# A helical minibinder against a glutathione peroxidase

This site on a glutathione peroxidase from Rhodobacterales sets an acid-rich loop beside a helical patch of aromatic side chains. A binder has to cover nonpolar surface while compensating nearby charged and polar groups for the water they lose.

Target sequence: MTAAAAATGERNGQMPHVTLNSIDGGEIDLGDYAGKPILLVNTASLCAFTPQFAGLQDLWDAYRSDGLMVLAVPSDDFRQELENEEAVRDYCAMHFGIDMPMTAITPVLGEGAHPLYLWLAGEGVVPKWNFHKVLIDRDGRVITDWPSAVQPMSPMITEAVEGALGG

Starting minibinder, 86 residues: MSREEEIERIREEYDELMRRNAELEGVEAGREVLDMMREIREHAEFLLRKLKLSERDRRKVLEWFRQEVENSRRMLEEVREEARRR

All structures and binding changes described here are computed predictions, not experimental observations.

At the start, the binder's helix 2 lies against target Tyr91, Met94, His95 and Phe96, while its helix 3 meets target Leu46 and the loop from Asp76 to Asn84. Each candidate is made from the baseline, the best design so far, and compared with it. Mutations always refer to the binder.

## Helix 3 and the acidic loop

When Asp57→Pro and Val61→Ile are modeled, the complex is strongly destabilized. In the baseline, binder Asp57 hydrogen-bonds to the backbone of target Glu83 and Asn84, and Val61 rests on target Leu46. The candidate has no reliable placement. Proline cannot supply those side-chain bonds and may distort the helix, though its effect is not separated from the isoleucine's.

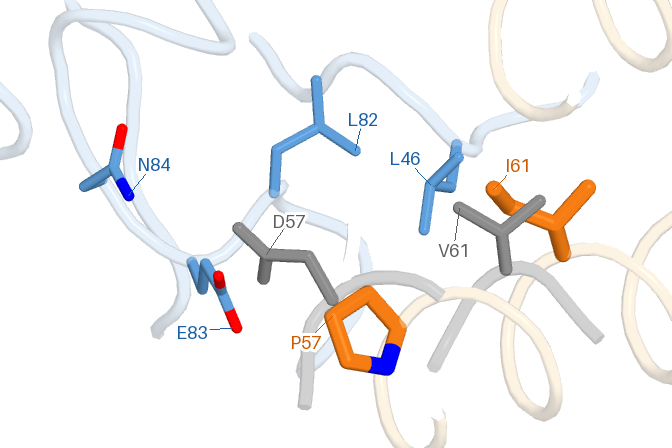
Asp57→Pro and Val61→Ile near target Leu46, Leu82, Glu83 and Asn84, with old side chains gray, new ones orange and target residues blue. In every panel, a dashed line is a polar contact in that particular model; the text goes by what most predictions agree on, which may be fewer bonds.

With Arg56→Lys and Lys60→Gln, predicted affinity is lower than the baseline's. Binder Arg56 forms a salt bridge with target Glu83, while Lys60 pairs with target Asp76 and hydrogen-bonds to the Glu81 backbone. The new contacts are uncertain. Lysine preserves the charge at 56, so neutralizing position 60 is the likelier cause.

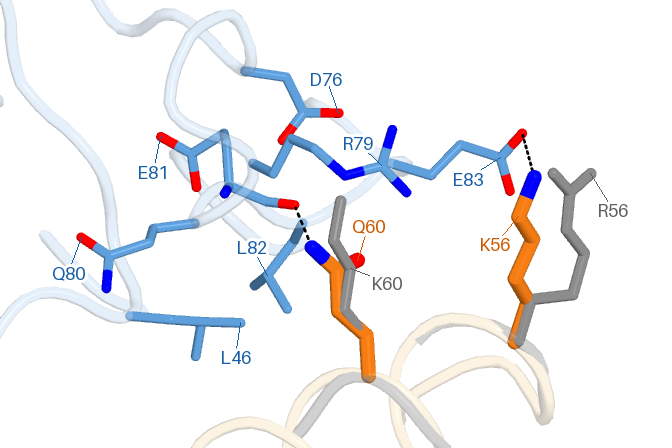
Arg56→Lys and Lys60→Gln beside target Asp76, Glu81 and Glu83.

## The connecting loop and helix 2

Carrying Leu51→Met and Leu53→Ala, the binder is predicted to interact far more weakly. Leu51, in the loop between binder helices 2 and 3, sits against target Asp90 and Tyr91, and Leu53 grazes target Ala87. A more flexible side chain and a shorter one could loosen this corner, but the candidate's position is too uncertain to tell.

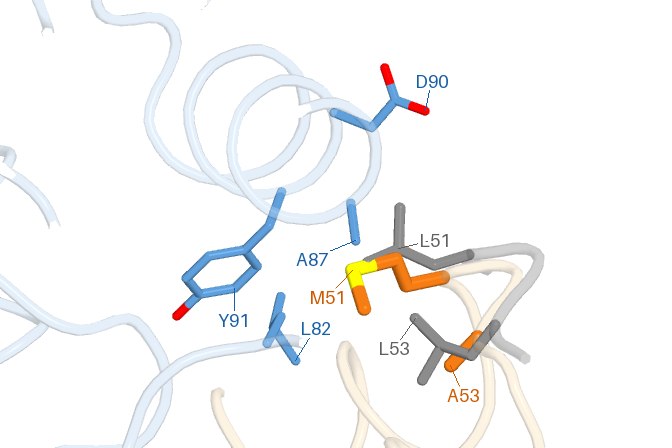
Leu51→Met and Leu53→Ala with target Leu82, Ala87, Asp90 and Tyr91.

For Met36→Gln with Leu51→Val, computed binding strength grows. Val51 retains contact with target Tyr91 and exchanges Asp90 for Ala87, plausibly a better neighbor for a nonpolar group. Gln36 brushes target Ala48, where methionine had no lasting contact. Binder His43 also gains contact with target Pro51 and loses its hydrogen bond to Tyr91. Neither mutation can be credited alone, and both enter the baseline.

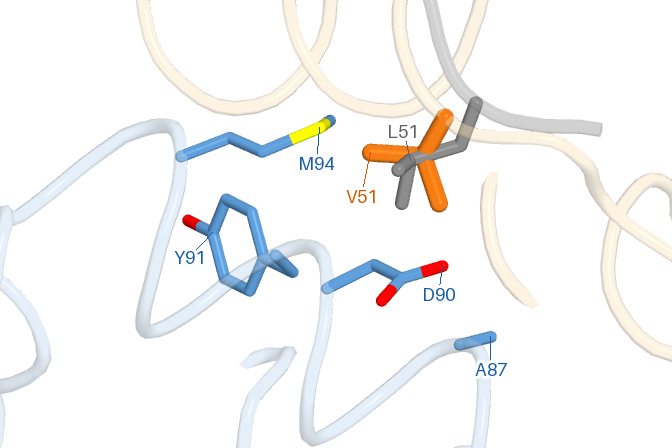
Leu51→Val among target Ala87, Asp90, Tyr91 and Met94.

## Around target Glu83 and Thr50

Modeling Asp57→Thr alone greatly destabilizes the complex. No dependable arrangement replaces the one in which aspartate lies against target Leu82 and Glu83. Threonine is uncharged and branches close to the backbone, so it probably cannot reproduce the carboxylate's hydrogen bonds to the target main chain.

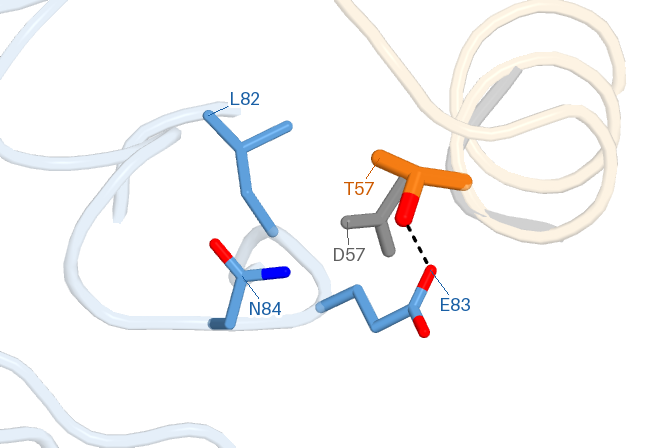
Asp57→Thr next to target Leu82, Glu83 and Asn84.

The candidate with Asp57→Glu and Val61→Ser has much lower predicted affinity, and its docking is unresolved. Glutamate keeps the charge, but its extra methylene may push the carboxylate past the backbone of target Glu83 and Asn84. Serine may also contribute by giving up valine's light contact with target Leu46 and Leu82.

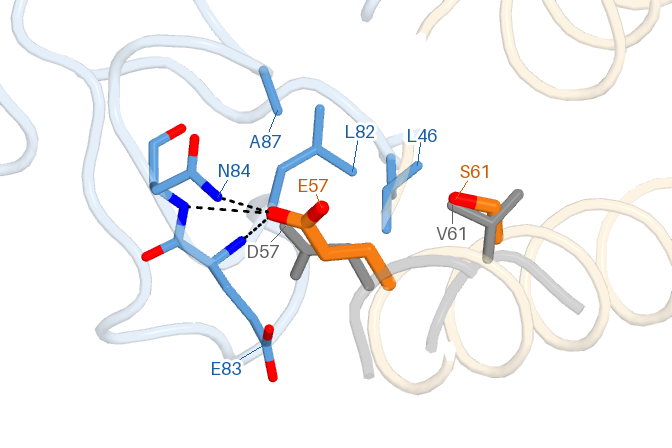
Asp57→Glu and Val61→Ser near target Leu46, Leu82, Glu83 and Asn84.

With His43→Gln and Asp57→Lys, the binder is expected to form a far weaker interaction. In the baseline, His43 hydrogen-bonds to target Thr50 and His95 and lies against Pro51 and Phe96, while Asp57 holds the target's loop backbone. Both regions change together and no clear binding geometry emerges, so this candidate cannot apportion the loss.

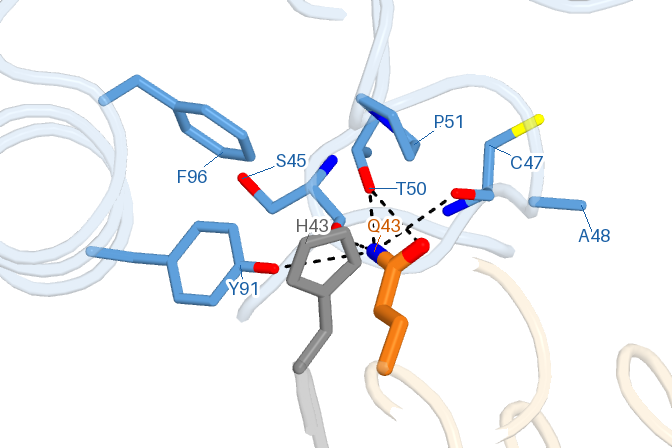
His43→Gln facing target Thr50, Pro51, Tyr91 and Phe96.

For Gln36→Leu with Arg56→Tyr, predicted binding strength stays about the same. Leucine skims target Ala48 as glutamine did. Tyrosine still leans on target Glu83 but loses the salt bridge, suggesting that this charge pair is dispensable unless the mutations offset each other. Neither is kept.

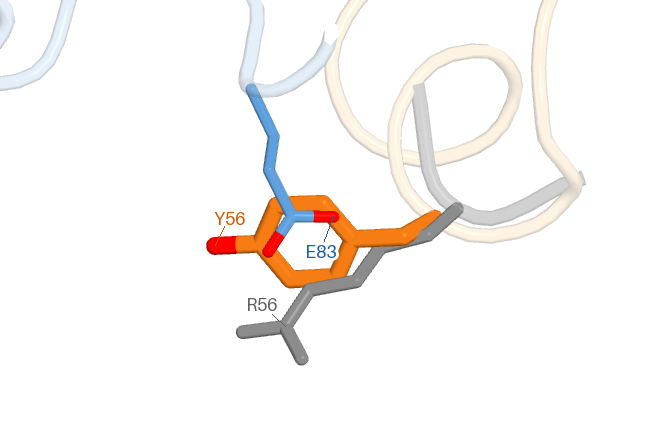
Arg56→Tyr beside target Glu83.

When Val51→Tyr and Asp57→Arg are modeled, the complex is severely destabilized, leaving no trustworthy view of the new contacts. Tyrosine may crowd valine's place against target Ala87 and Tyr91. Arginine removes a like-charge pairing with target Glu83, but it is a hydrogen-bond donor and presumably cannot replace aspartate as an acceptor for the backbone.

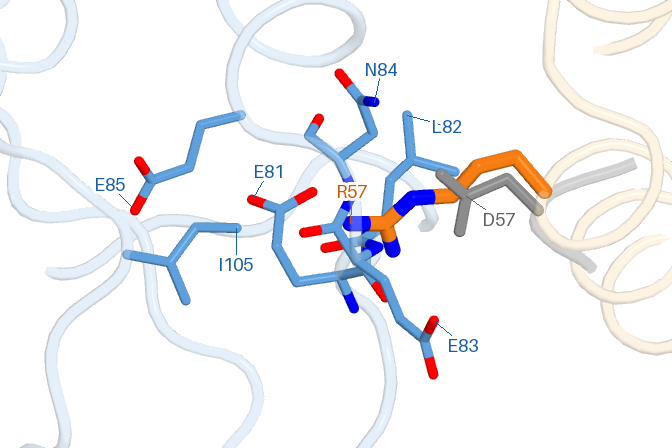
Asp57→Arg, laid onto the baseline's pose, near target Leu82, Glu83, Asn84 and Glu85.

His43→Gln on its own gives higher predicted affinity and joins the baseline. Glutamine keeps the hydrogen bond to target Thr50 but gives up the ring's contacts with Pro51, His95 and Phe96, while binder Glu42 now settles against target His95. A flexible amide may fit this polar spot with less strain. The result also points to Lys57 as the liability in the earlier pairing.

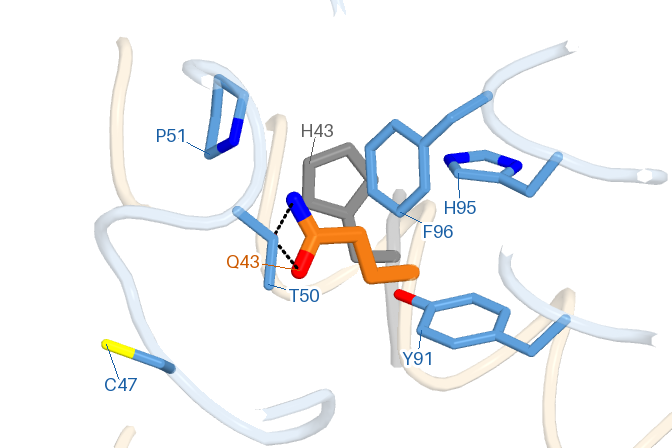
His43→Gln with target Thr50, Pro51, Tyr91, His95 and Phe96.

Carrying Arg56→Lys alone, the binder roughly matches the baseline in computed binding. Lysine preserves both the packing and the salt bridge with target Glu83, which supports Lys60→Gln as the source of the earlier loss. The baseline retains arginine.

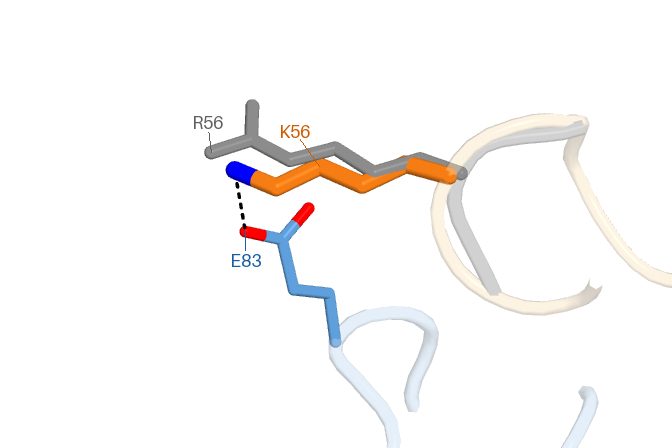
Arg56→Lys alongside target Glu83.

## The periphery, the aromatic patch and target Leu46

For Glu12→Arg with Asn71→Glu, predicted binding strengthens, and both mutations are carried forward. Neither position, in binder helices 1 and 3 respectively, touches the target consistently before or after, and binder Glu42 loses its contact with target His95. The contacts do not explain the gain.

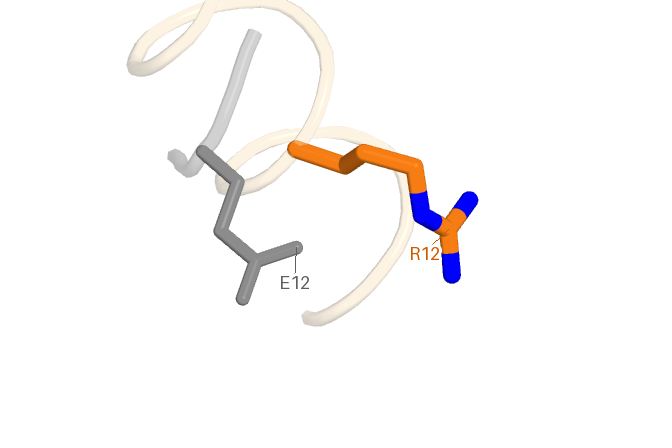
Glu12→Arg, with no target residue close enough to draw.

Modeling Gln43→Asn with Leu53→Phe destabilizes the complex by a wide margin. In the current baseline, Gln43 hydrogen-bonds to target Thr50 and Tyr91 and rests on His95, whereas the shorter asparagine bonds to Thr50 and His95. Phenylalanine trades leucine's packing against target Leu82 for a glancing contact with Ala87, although binder Val61 gains contact with target Leu46. Losing the Tyr91 bond, the Leu82 contact or both could be responsible.

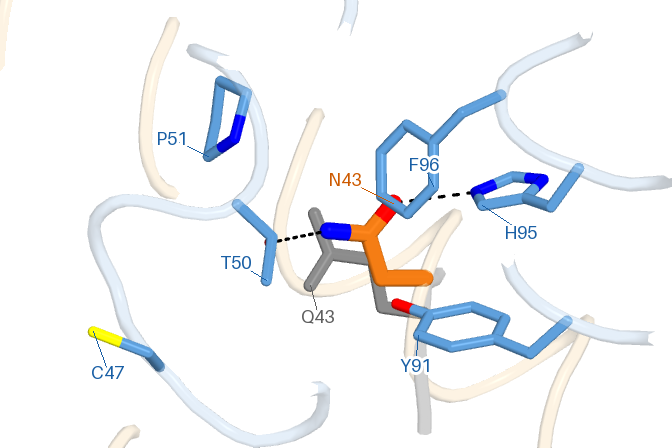
Gln43→Asn among target Thr50, Tyr91 and His95.

With Asn21→His and Ala29→Glu, predicted affinity is similar to the baseline's. These positions in binder helices 1 and 2 make no persistent target contact in either form, consistent with the neutral result. The baseline is unchanged.

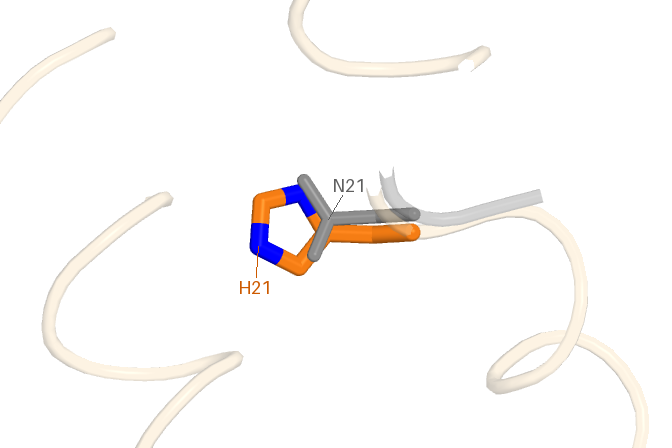
Asn21→His, with no target residue within drawing range.

Carrying Asp57→Lys and Trp64→Val, the binder forms a far weaker modeled interaction and cannot be placed with confidence. Baseline Trp64 covers target Leu46 and hydrogen-bonds to its backbone, whereas valine has neither the broad ring nor its NH donor. Lys57 is already suspect, so the separate cost of losing tryptophan is unknown.

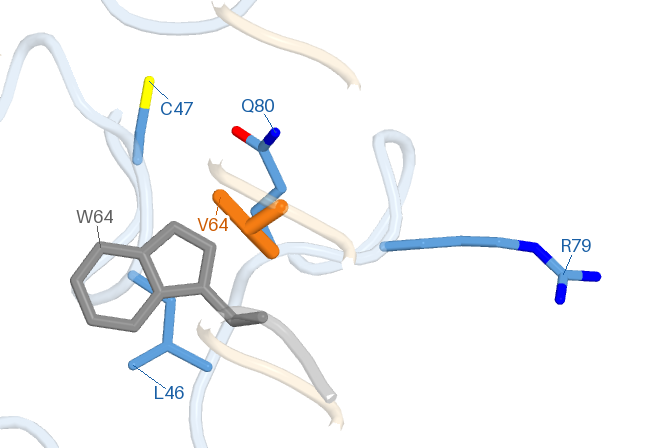
Trp64→Val near target Leu46, Cys47, Arg79 and Gln80.

For Gln43→Tyr, computed binding strength shrinks sharply. The ring lies against target Tyr91, His95 and Phe96 and hydrogen-bonds to the Ser45 backbone, but the bonds to Thr50 and Tyr91 disappear. Binder Lys60 also loses its packing against target Glu81, suggesting that the bulky ring shifts the binder's seating.

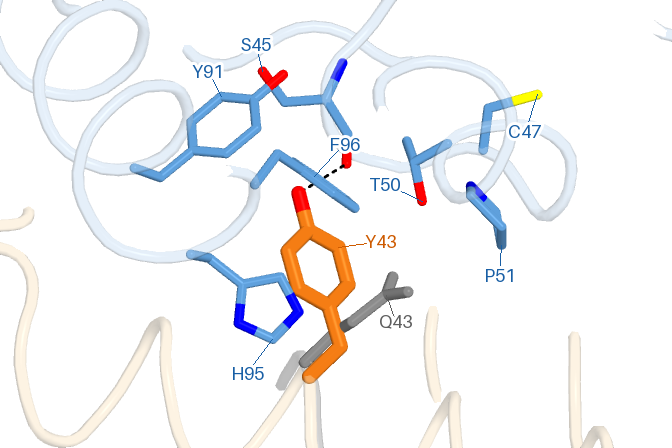
Gln43→Tyr with target Ser45, Thr50, Tyr91, His95 and Phe96.

## The whole interface

The best design carries Glu12→Arg, Met36→Gln, His43→Gln, Leu51→Val and Asn71→Glu. It is predicted to bind far better than the starting design, with a confidently modeled interface.

Final sequence: MSREEEIERIRREYDELMRRNAELEGVEAGREVLDQMREIREQAEFLLRKVKLSERDRRKVLEWFRQEVEESRRMLEEVREEARRR

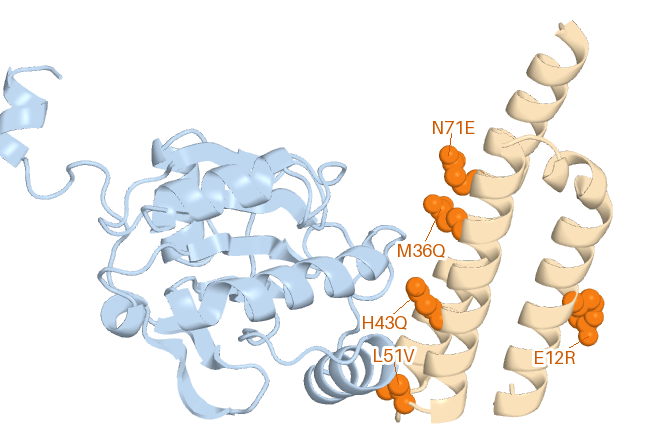
The final complex, with the target pale blue, the binder pale orange and side chains that differ from the start as orange spheres.

Along the target's acidic loop, the predictions favor aspartate at binder position 57 to bond with the backbone of target Glu83 and Asn84, and probably a positive charge at 60 to pair with target Asp76. Every candidate replacing Asp57 fares far worse, so the nearby negative charge is a poor reason to change it. Binder position 56 is more permissive, accepting arginine, lysine and apparently tyrosine.

At the aromatic patch, the predictions favor glutamine at binder position 43, reaching target Thr50 and Tyr91, over histidine and especially tyrosine. Binder Phe46 and Leu47 supply nonpolar contact with target Tyr91, though neither is varied. The favored design also has compact Val51 against target Ala87 and Tyr91, Leu53 against target Leu82, and Trp64 over target Leu46. Paired mutations tentatively argue against enlarging position 51, resizing 53 or shrinking 64.